User: A glutamate, the first of two side by side in a loop, marks the site on this target, a putative Clostridia redox protein described as a regulator of disulfide bond formation.

The target is MRITVKHAGGMAFEGMGHSGESVKISSSTAVSEHLGASPMELVLMGVAGCSGIDIVSILEKMRVNYEKFEIYVDGQRAEEHPKVFTDIQVVYQFWGNDLPEEKISRAIELSFNKYCSVIHTVNKVAQVSYKYEVHSQNS

The starting binder, a nanobody, is QVQLQESGGGLVQAGGSLRLSCAASGNISGIARMGWYRQAPGKEREFVAGIGKKLTDYADSVKGRFTISRDNAKNTVYLQMNSLKPEDTAVYYCAAREFLKPWSYWGQGTQVTVSS

The predicted pose of the binder on its target:
Amino acid sequence: MRITVKHAGGMAFEGMGHSGESVKISSSTAVSEHLGASPMELVLMGVAGCSGIDIVSILEKMRVNYEKFEIYVDGQRAEEHPKVFTDIQVVYQFWGNDLPEEKISRAIELSFNKYCSVIHTVNKVAQVSYKYEVHSQNS
Amino acid sequence: QVQLQESGGGLVQAGGSLRLSCAASGNISGIARMGWYRQAPGKEREFVAGIGKKLTDYADSVKGRFTISRDNAKNTVYLQMNSLKPEDTAVYYCAAREFLKPWSYWGQGTQVTVSS
């Protein structure tokens, strides 16, 4: 697997994956409205995206229907350089009617503990945990 | 509440060794990392070493000389300090923090004095 990341002037970079779609990358200290995500934010986005894709696939096979799915990822960094992540928490959030919590919990567990390669890459350095929340919708 | 009790400080000659201990008690189930800070007279408190489930890290000034370790059965963290230098003279504070929280639990400190 190879990706390309090109310098785009200043502290900005642009990365391109196999799809041809680009991702803007910039310093966390930049103040322009045309900023991309910081490198450390991209790591957290990878955590959310990888596990999110697993969970969607698993829940589809379980025939679980939800109206909305969001993922929050919080990270804390070490005191000394290179200030790697020490703590990461993933919060999976679902909205829908009569959602089967046990199936949702199982799908999350399968991704988090077994299938998500990004979580298992970063958890060699960081302590990674998760929570989930299931919200009822009323019409 | 979390209580931290340091021990093991003292006077030692340059080149010598000391081992500090920090026992944690109370409601410790939420503690994710423990560590050591130090404060020399007239200086700000500085990080020395930290330990959690996955990561052990050190300040550059002590790498290769100091080793942090943990005994989970005793909820105790140790700082083995080798090749001590006069500039290591400080009050050493045990510290702890909960998952995703800043360092908020502190011991009373133990004095380490390294004579030349």
């Amino acid at each position: 697997m190879r990706i390309t990341v090109k310098h785009a002037g200043g502290m900005a970079f642009e990365g391109m994956g196999h799809s041809g779609e680009s991702v803007k990358i910039s310093s966390s200290t930049a103040v322009s409205e045309h900023l991309g995500a910081s490198p450390m934010e991209l790591v957290l986005m990878g955590v959310a995206g990888c596990s999110g894709i697993d969970i969607v696939s698993i829940l589809e096979k379980m025939r679980v229907n939800y109206e909305k799915f969001e993922i929050y990822v919080d990270g804390q960094r070490a005191e000394e350089h290179p200030k790697v992540f020490t703590d990461i928490q993933v919060v999976y959030q679902f909205w829908g009617n009569d959602l089967p919590e046990e199936k949702i919990s199982r799908a999350i567990e399968l991704s988090f503990n077994k299938y998500c390669s990004v979580i298992h890459t970063v958890n060699k350095v960081a302590q990674v945990s998760y929570k989930y929340e299931v919200h009822s919708q009323n019409s | 509440q979390v209580q931290l009790q340091e021990s093991g400080g003292g006077l030692v000659q340059a080149g010598g060794s000391l081992r500090l201990s920090c026992a944690a008690s109370g409601n410790i189930s939420g503690i994710a990392r423990m560590g050591w800070y130090r404060q020399a007279p007239g200086k700000e408190r500085e990080f020395v070493a930290g330990i959690g489930k996955k990561l052990t890290d050190y300040a550059d000034s002590v790498k290769g000389r100091f080793t942090i370790s943990r005994d989970n059965a005793k909820n105790t963290v140790y700082l083995q300090m080798n090749s001590l230098k006069p500039e290591d003279t400080a009050v050493y504070y045990c510290a702890a923090r909960e998952f995703l929280k800043p360092w908020s639990y502190w011991g009373q400190g133990t004095q380490v004095t390294v004579s030349s």

Numbering is sequential along each chain, with no antibody scheme. How do they meet?

Reply: These structures and outcomes come from a prediction model and may not reflect real binding. That glutamate, the target's E79, hydrogen-bonds to binder W103, and binder F47 rests against E79 and E80. The binder's CDR3 lies across the target's strands around D87, while CDR2 reaches toward N123 at a helix end.

User: Binder E98, in CDR3, only grazes target D87. With E98N, does the binder hold on any differently?

Reply: Yes, it is predicted to lose hold, and the model cannot place it confidently. So marginal a contact doesn't explain that. The starting design remains the baseline.

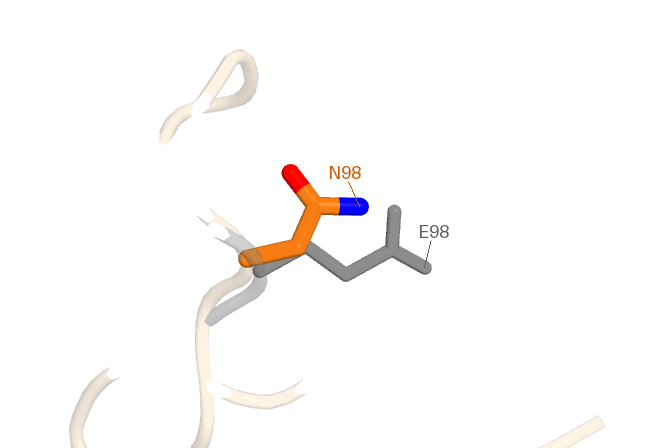
E98N laid onto the earlier pose, with no target residue close enough to draw; close-ups show old side chains gray, new ones orange and target residues blue. These views use one predicted model apiece and draw its polar contacts as dashes; only those that persist from model to model count as bonds in the text.

User: Binder A32, in CDR1, brushes target Q127. Summarise the binding consequence of A32N.

Reply: Enhanced predicted binding, so this becomes the baseline. N32 hydrogen-bonds to target Q76 and D87, which alanine's methyl cannot do, and that probably helps. Other contacts shift too: binder K53 gains Q127 and D57 gains A78 and E79, while R97 loses its bond to T86.

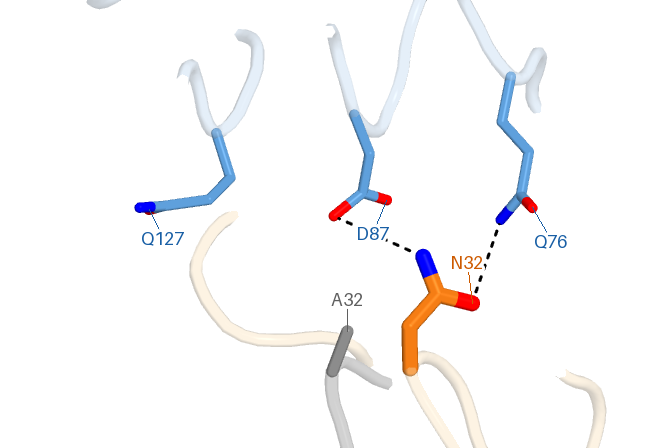
A32N with target Q76, D87 and Q127.

User: Take N32F with K53N in CDR2, replacing that link to Q76 and D87 and the lysine against Q127. Is binding strengthened, weakened or preserved?

Reply: Greatly weakened, by this estimate, with no reliable pose. Phenylalanine cannot make the asparagine's hydrogen bonds, but either mutation could be responsible.

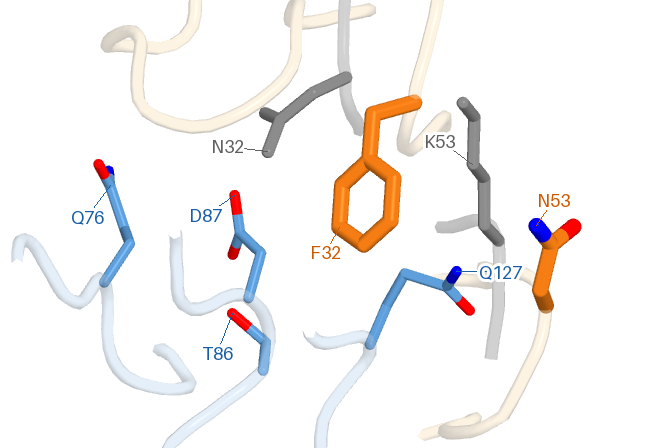
N32F and K53N with target Q76, T86, D87 and Q127.

User: In the baseline's CDR3, R97 touches target Q76 and salt-bridges E79, while L100 contacts D74 and bonds to Q76 through its backbone. Does R97G with L100P enhance binding?

Reply: No, predicted binding drops sharply, and the pose is uncertain. Glycine removes the charge and proline has no backbone NH, so both could disturb the loop.

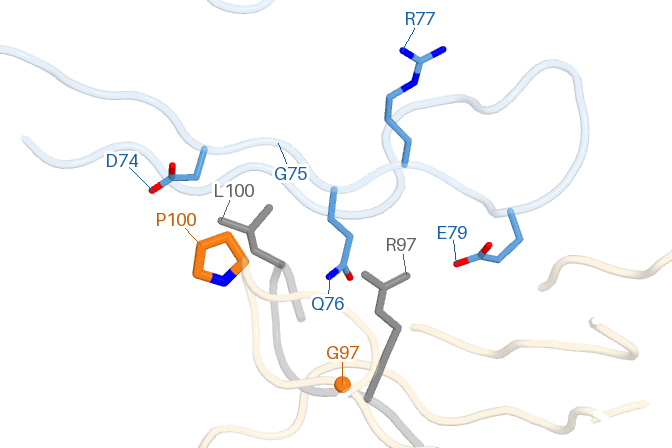
L100P and R97G with target D74, G75, Q76, R77 and E79.

User: Binder K54, in CDR2, hydrogen-bonds to the target's N123 backbone and lies against V125 and Q127. Does K54T reduce binding?

Reply: Yes, heavily, in the prediction. T54 touches V125 and A126 and bonds to Q127, but loses N123. A long, positive side chain probably suits that helix end, where backbone carbonyls are often free.

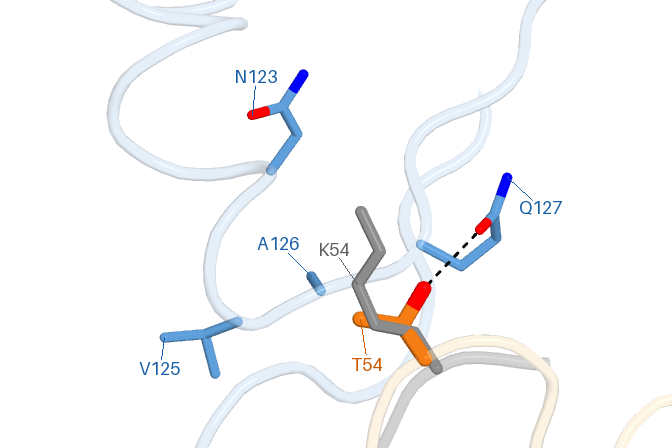
K54T with target N123, V125, A126 and Q127.

User: Binder R33, in CDR1, leans on target T86. Would R33G strengthen the grip?

Reply: No, the modelled grip is far weaker, with no dependable pose. Glycine gives up packing and a positive charge near D87, and may also loosen the loop.

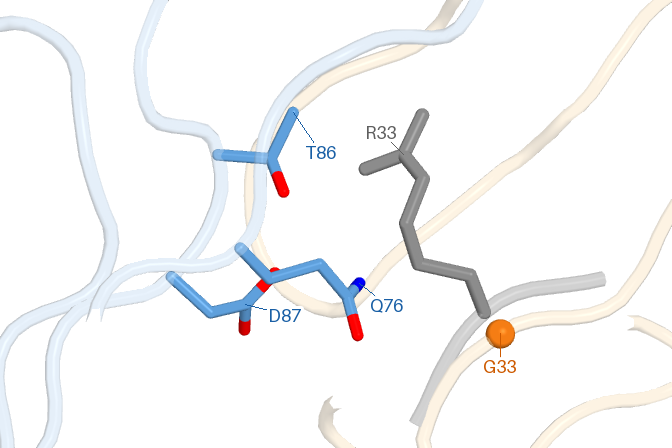
R33G with target Q76, T86 and D87.

User: Binder F99, in CDR3, covers target D74, Q76, D87 and Q89. Does the F99L mutant hold on any differently?

Reply: Not really; predicted binding is about the same, and the baseline stays. L99 keeps D87 and Q89, suggesting that an aromatic ring is optional. Binder A59 now touches target E80, though D60 brings a like charge near it.

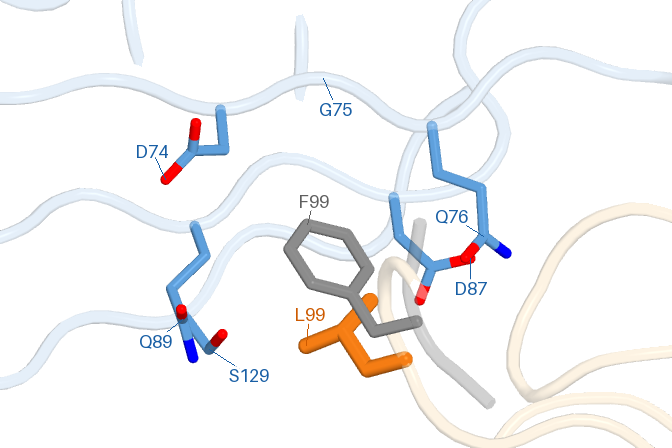
F99L with target D74, G75, Q76, D87, Q89 and S129.

User: Binder Y58, in CDR2, just skims target E80. What is the consequence of Y58F?

Reply: Essentially unaltered binding is expected, so it isn't kept. F58 remains peripheral, and the hydroxyl seems to contribute little.

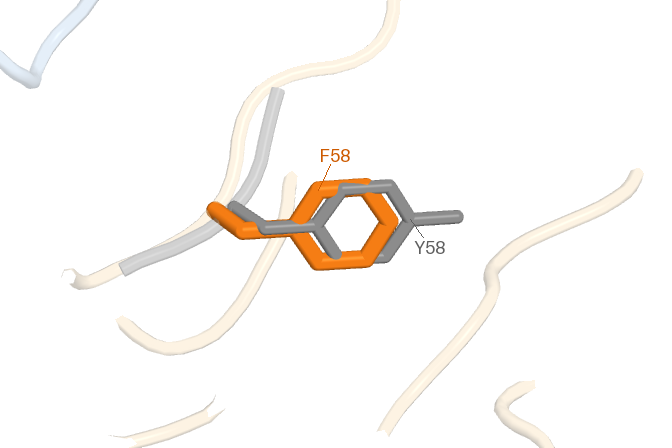
Y58F, with no target residue close enough to draw.

User: Now K54R, at the N123 contact, with D57N, where the binder's CDR2 aspartate touches target A78 and bonds to E79's backbone. What is your best estimate?

Reply: Binding is preserved, by this estimate, and the baseline stands. R54 keeps the N123 bond, consistent with a need for reach. N57 bonds to E79 and E80, and binder R33 gains a salt bridge to D87, but N32 loses Q76. Gains and losses may cancel.

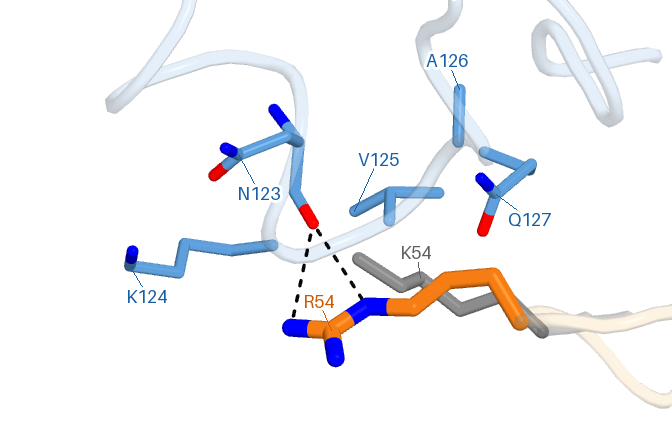
K54R with target N123, K124, V125, A126 and Q127.

User: Does N32F with D57H enhance binding? They replace the binder's links to Q76 and D87 and to A78 and E79.

Reply: No, it is predicted to be much weaker, without a trustworthy pose. Both mutants containing F32 fare badly, which casts suspicion on it, though neither isolates it.

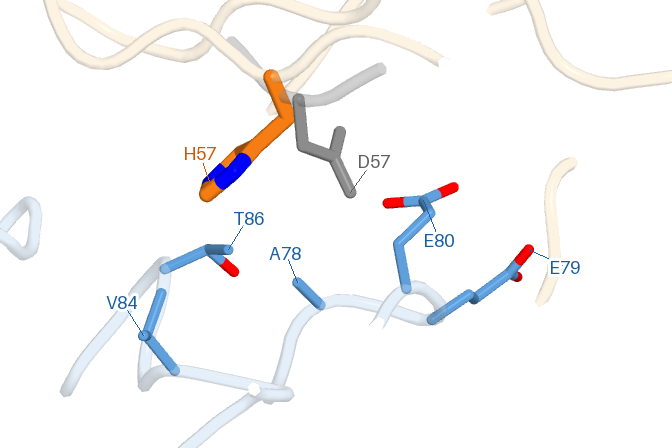
D57H with target A78, E79, E80, V84 and T86.

User: K54H with F99V alters the binder's N123 contact and its cover over D87 and Q89. Does that reduce binding?

Reply: Yes, steeply, according to the model, which settles on no clear pose. Histidine may not reach N123, and valine may cover too little; their effects can't be separated.

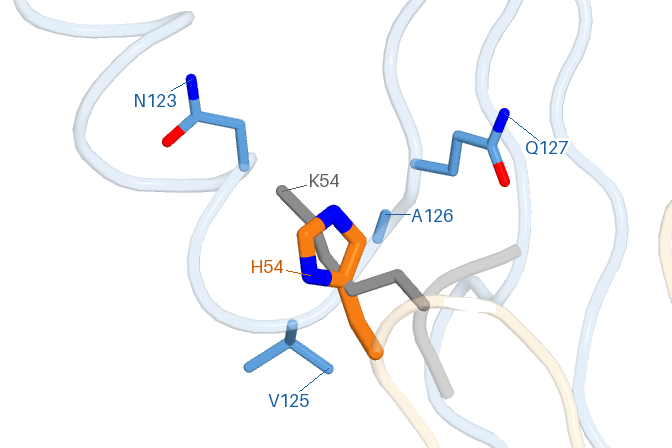
K54H with target N123, V125, A126 and Q127.

User: Would D57G, removing the binder side chain against A78 and the E79 backbone, strengthen the grip?

Reply: Yes, the predicted grip is stronger, and this is the new baseline. G57 only grazes target E80. Removing an acid beside two glutamates may help, but the asparagine mutant, which also carries K54R, shows no gain, so glycine's size or flexibility may matter too.

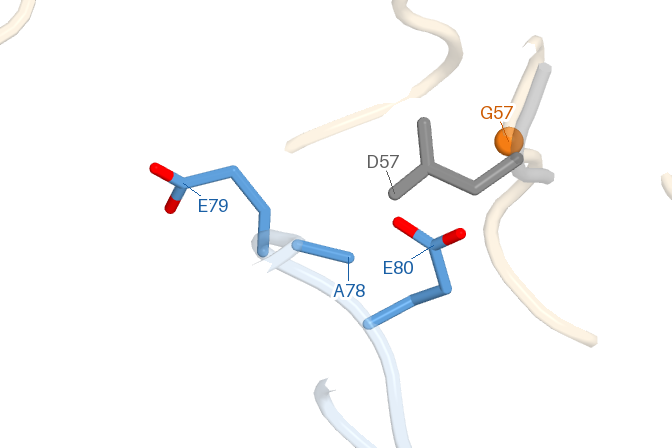
D57G with target A78, E79 and E80.

User: Binder R97 still touches Q76 and pairs with E79. Does R97K change the hold?

Reply: Yes, it loses hold in the prediction. K97 bonds to Q76 and salt-bridges D87 instead of E79. Binder F99 and L100 gain contacts, but N32 loses Q76, Y37 loses E79 and K53 loses Q127, so the rearrangement seems to cost more than it returns.

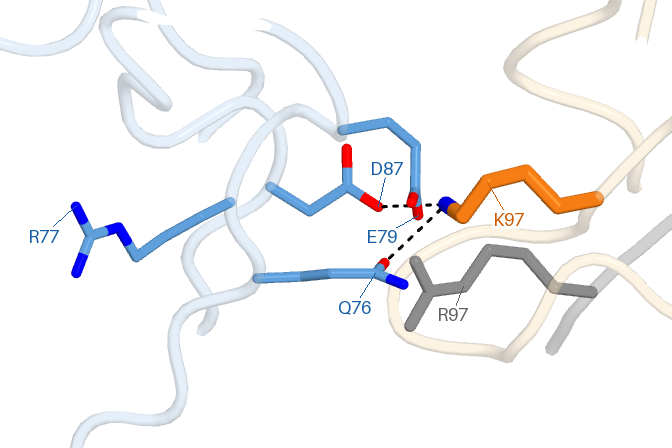
R97K with target Q76, R77, E79 and D87.

User: Summarise R97F with F99I, replacing the binder's E79 salt bridge and its ring over D74, Q76, D87 and Q89.

Reply: Much reduced binding is predicted, and the placement is unreliable. A nonpolar ring probably suits these acidic surroundings poorly, though branched isoleucine could contribute.

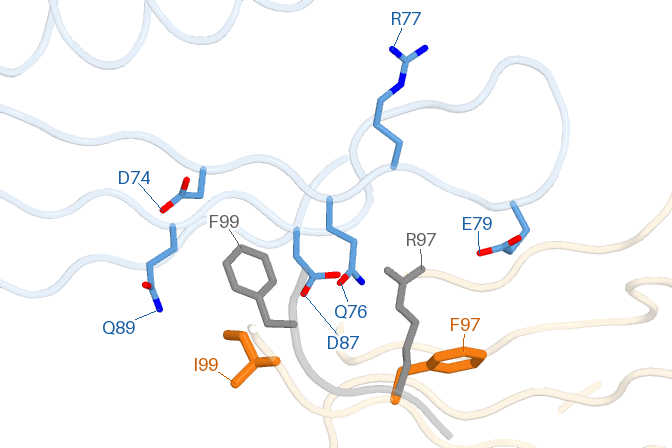
F99I and R97F laid onto the earlier pose, with target D74, Q76, R77, E79, D87 and Q89.

User: In the binder's CDR2, K53 rests on target Q127, and L55 on T86 and V125. Does K53W with L55A strengthen, weaken or preserve binding?

Reply: It weakens it greatly, by this estimate, leaving no convincing pose. Tryptophan may crowd the interface, or alanine may leave a gap.

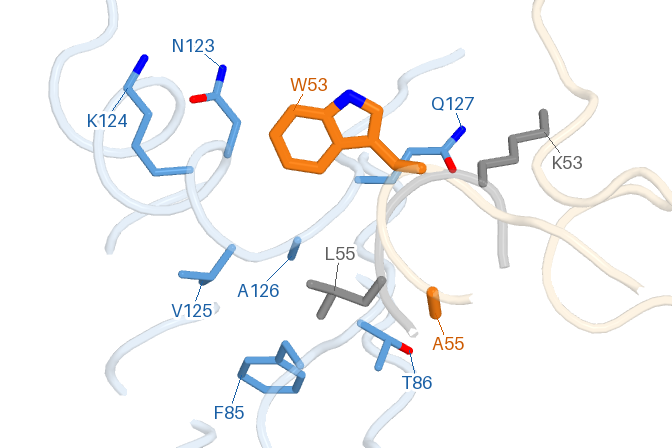
K53W and L55A with target F85, T86, N123, K124, V125, A126 and Q127.

User: Does L55H with R97K enhance binding? The leucine sits on T86 and V125, and the arginine meets Q76 and E79.

Reply: Yes, predicted binding improves, and both are kept. H55 stays against T86 and adds a hydrogen bond to target E80. K97 bonds to Q76, while binder Y37 loses E79. Since R97K alone is worse on the same baseline, histidine probably drives the gain, though it is never tried alone.

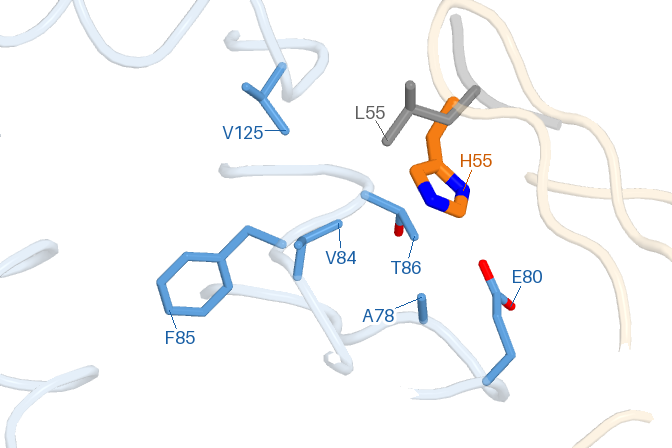
L55H with target A78, E80, V84, F85, T86 and V125.

User: Which design is best overall?

Reply: That one, carrying A32N, L55H, D57G and R97K. It has a confidently modelled interface and is predicted to bind far better than the start.

Its sequence is QVQLQESGGGLVQAGGSLRLSCAASGNISGINRMGWYRQAPGKEREFVAGIGKKHTGYADSVKGRFTISRDNAKNTVYLQMNSLKPEDTAVYYCAAKEFLKPWSYWGQGTQVTVSS

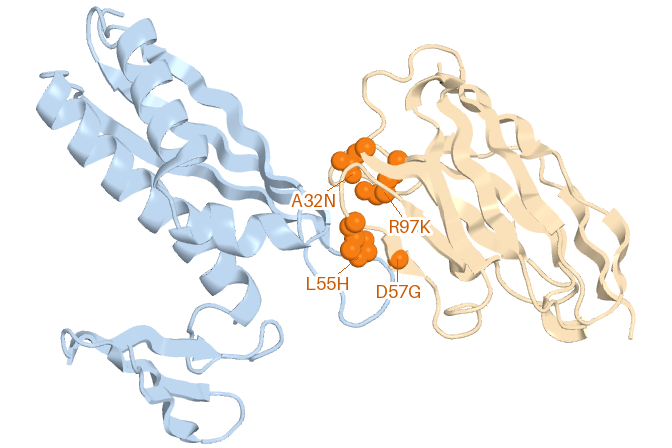
The final complex, target pale blue and binder pale orange, with side chains that differ from the start as orange spheres.

User: What does this target want from a binder?

Reply: The predictions favor hydrogen-bonding partners for its polar, acidic face: asparagine at binder position 32 for target Q76 and D87, histidine at 55 for E80, and a long, positive side chain at 54 for the N123 backbone. Position 97 suits arginine, or lysine alongside H55, and 57 favors glycine. Packing comes from binder R33 on T86, K53 on Q127, phenylalanine or leucine at 99 and L100 across the strands, and F47 and W103 at the glutamate loop.

They argue against threonine at 54, glycine at 33 and asparagine at 98. Bulky aromatics at 32, 53 or 97, proline at 100 and valine or isoleucine at 99 also look unfavorable, though that evidence comes only from paired mutations.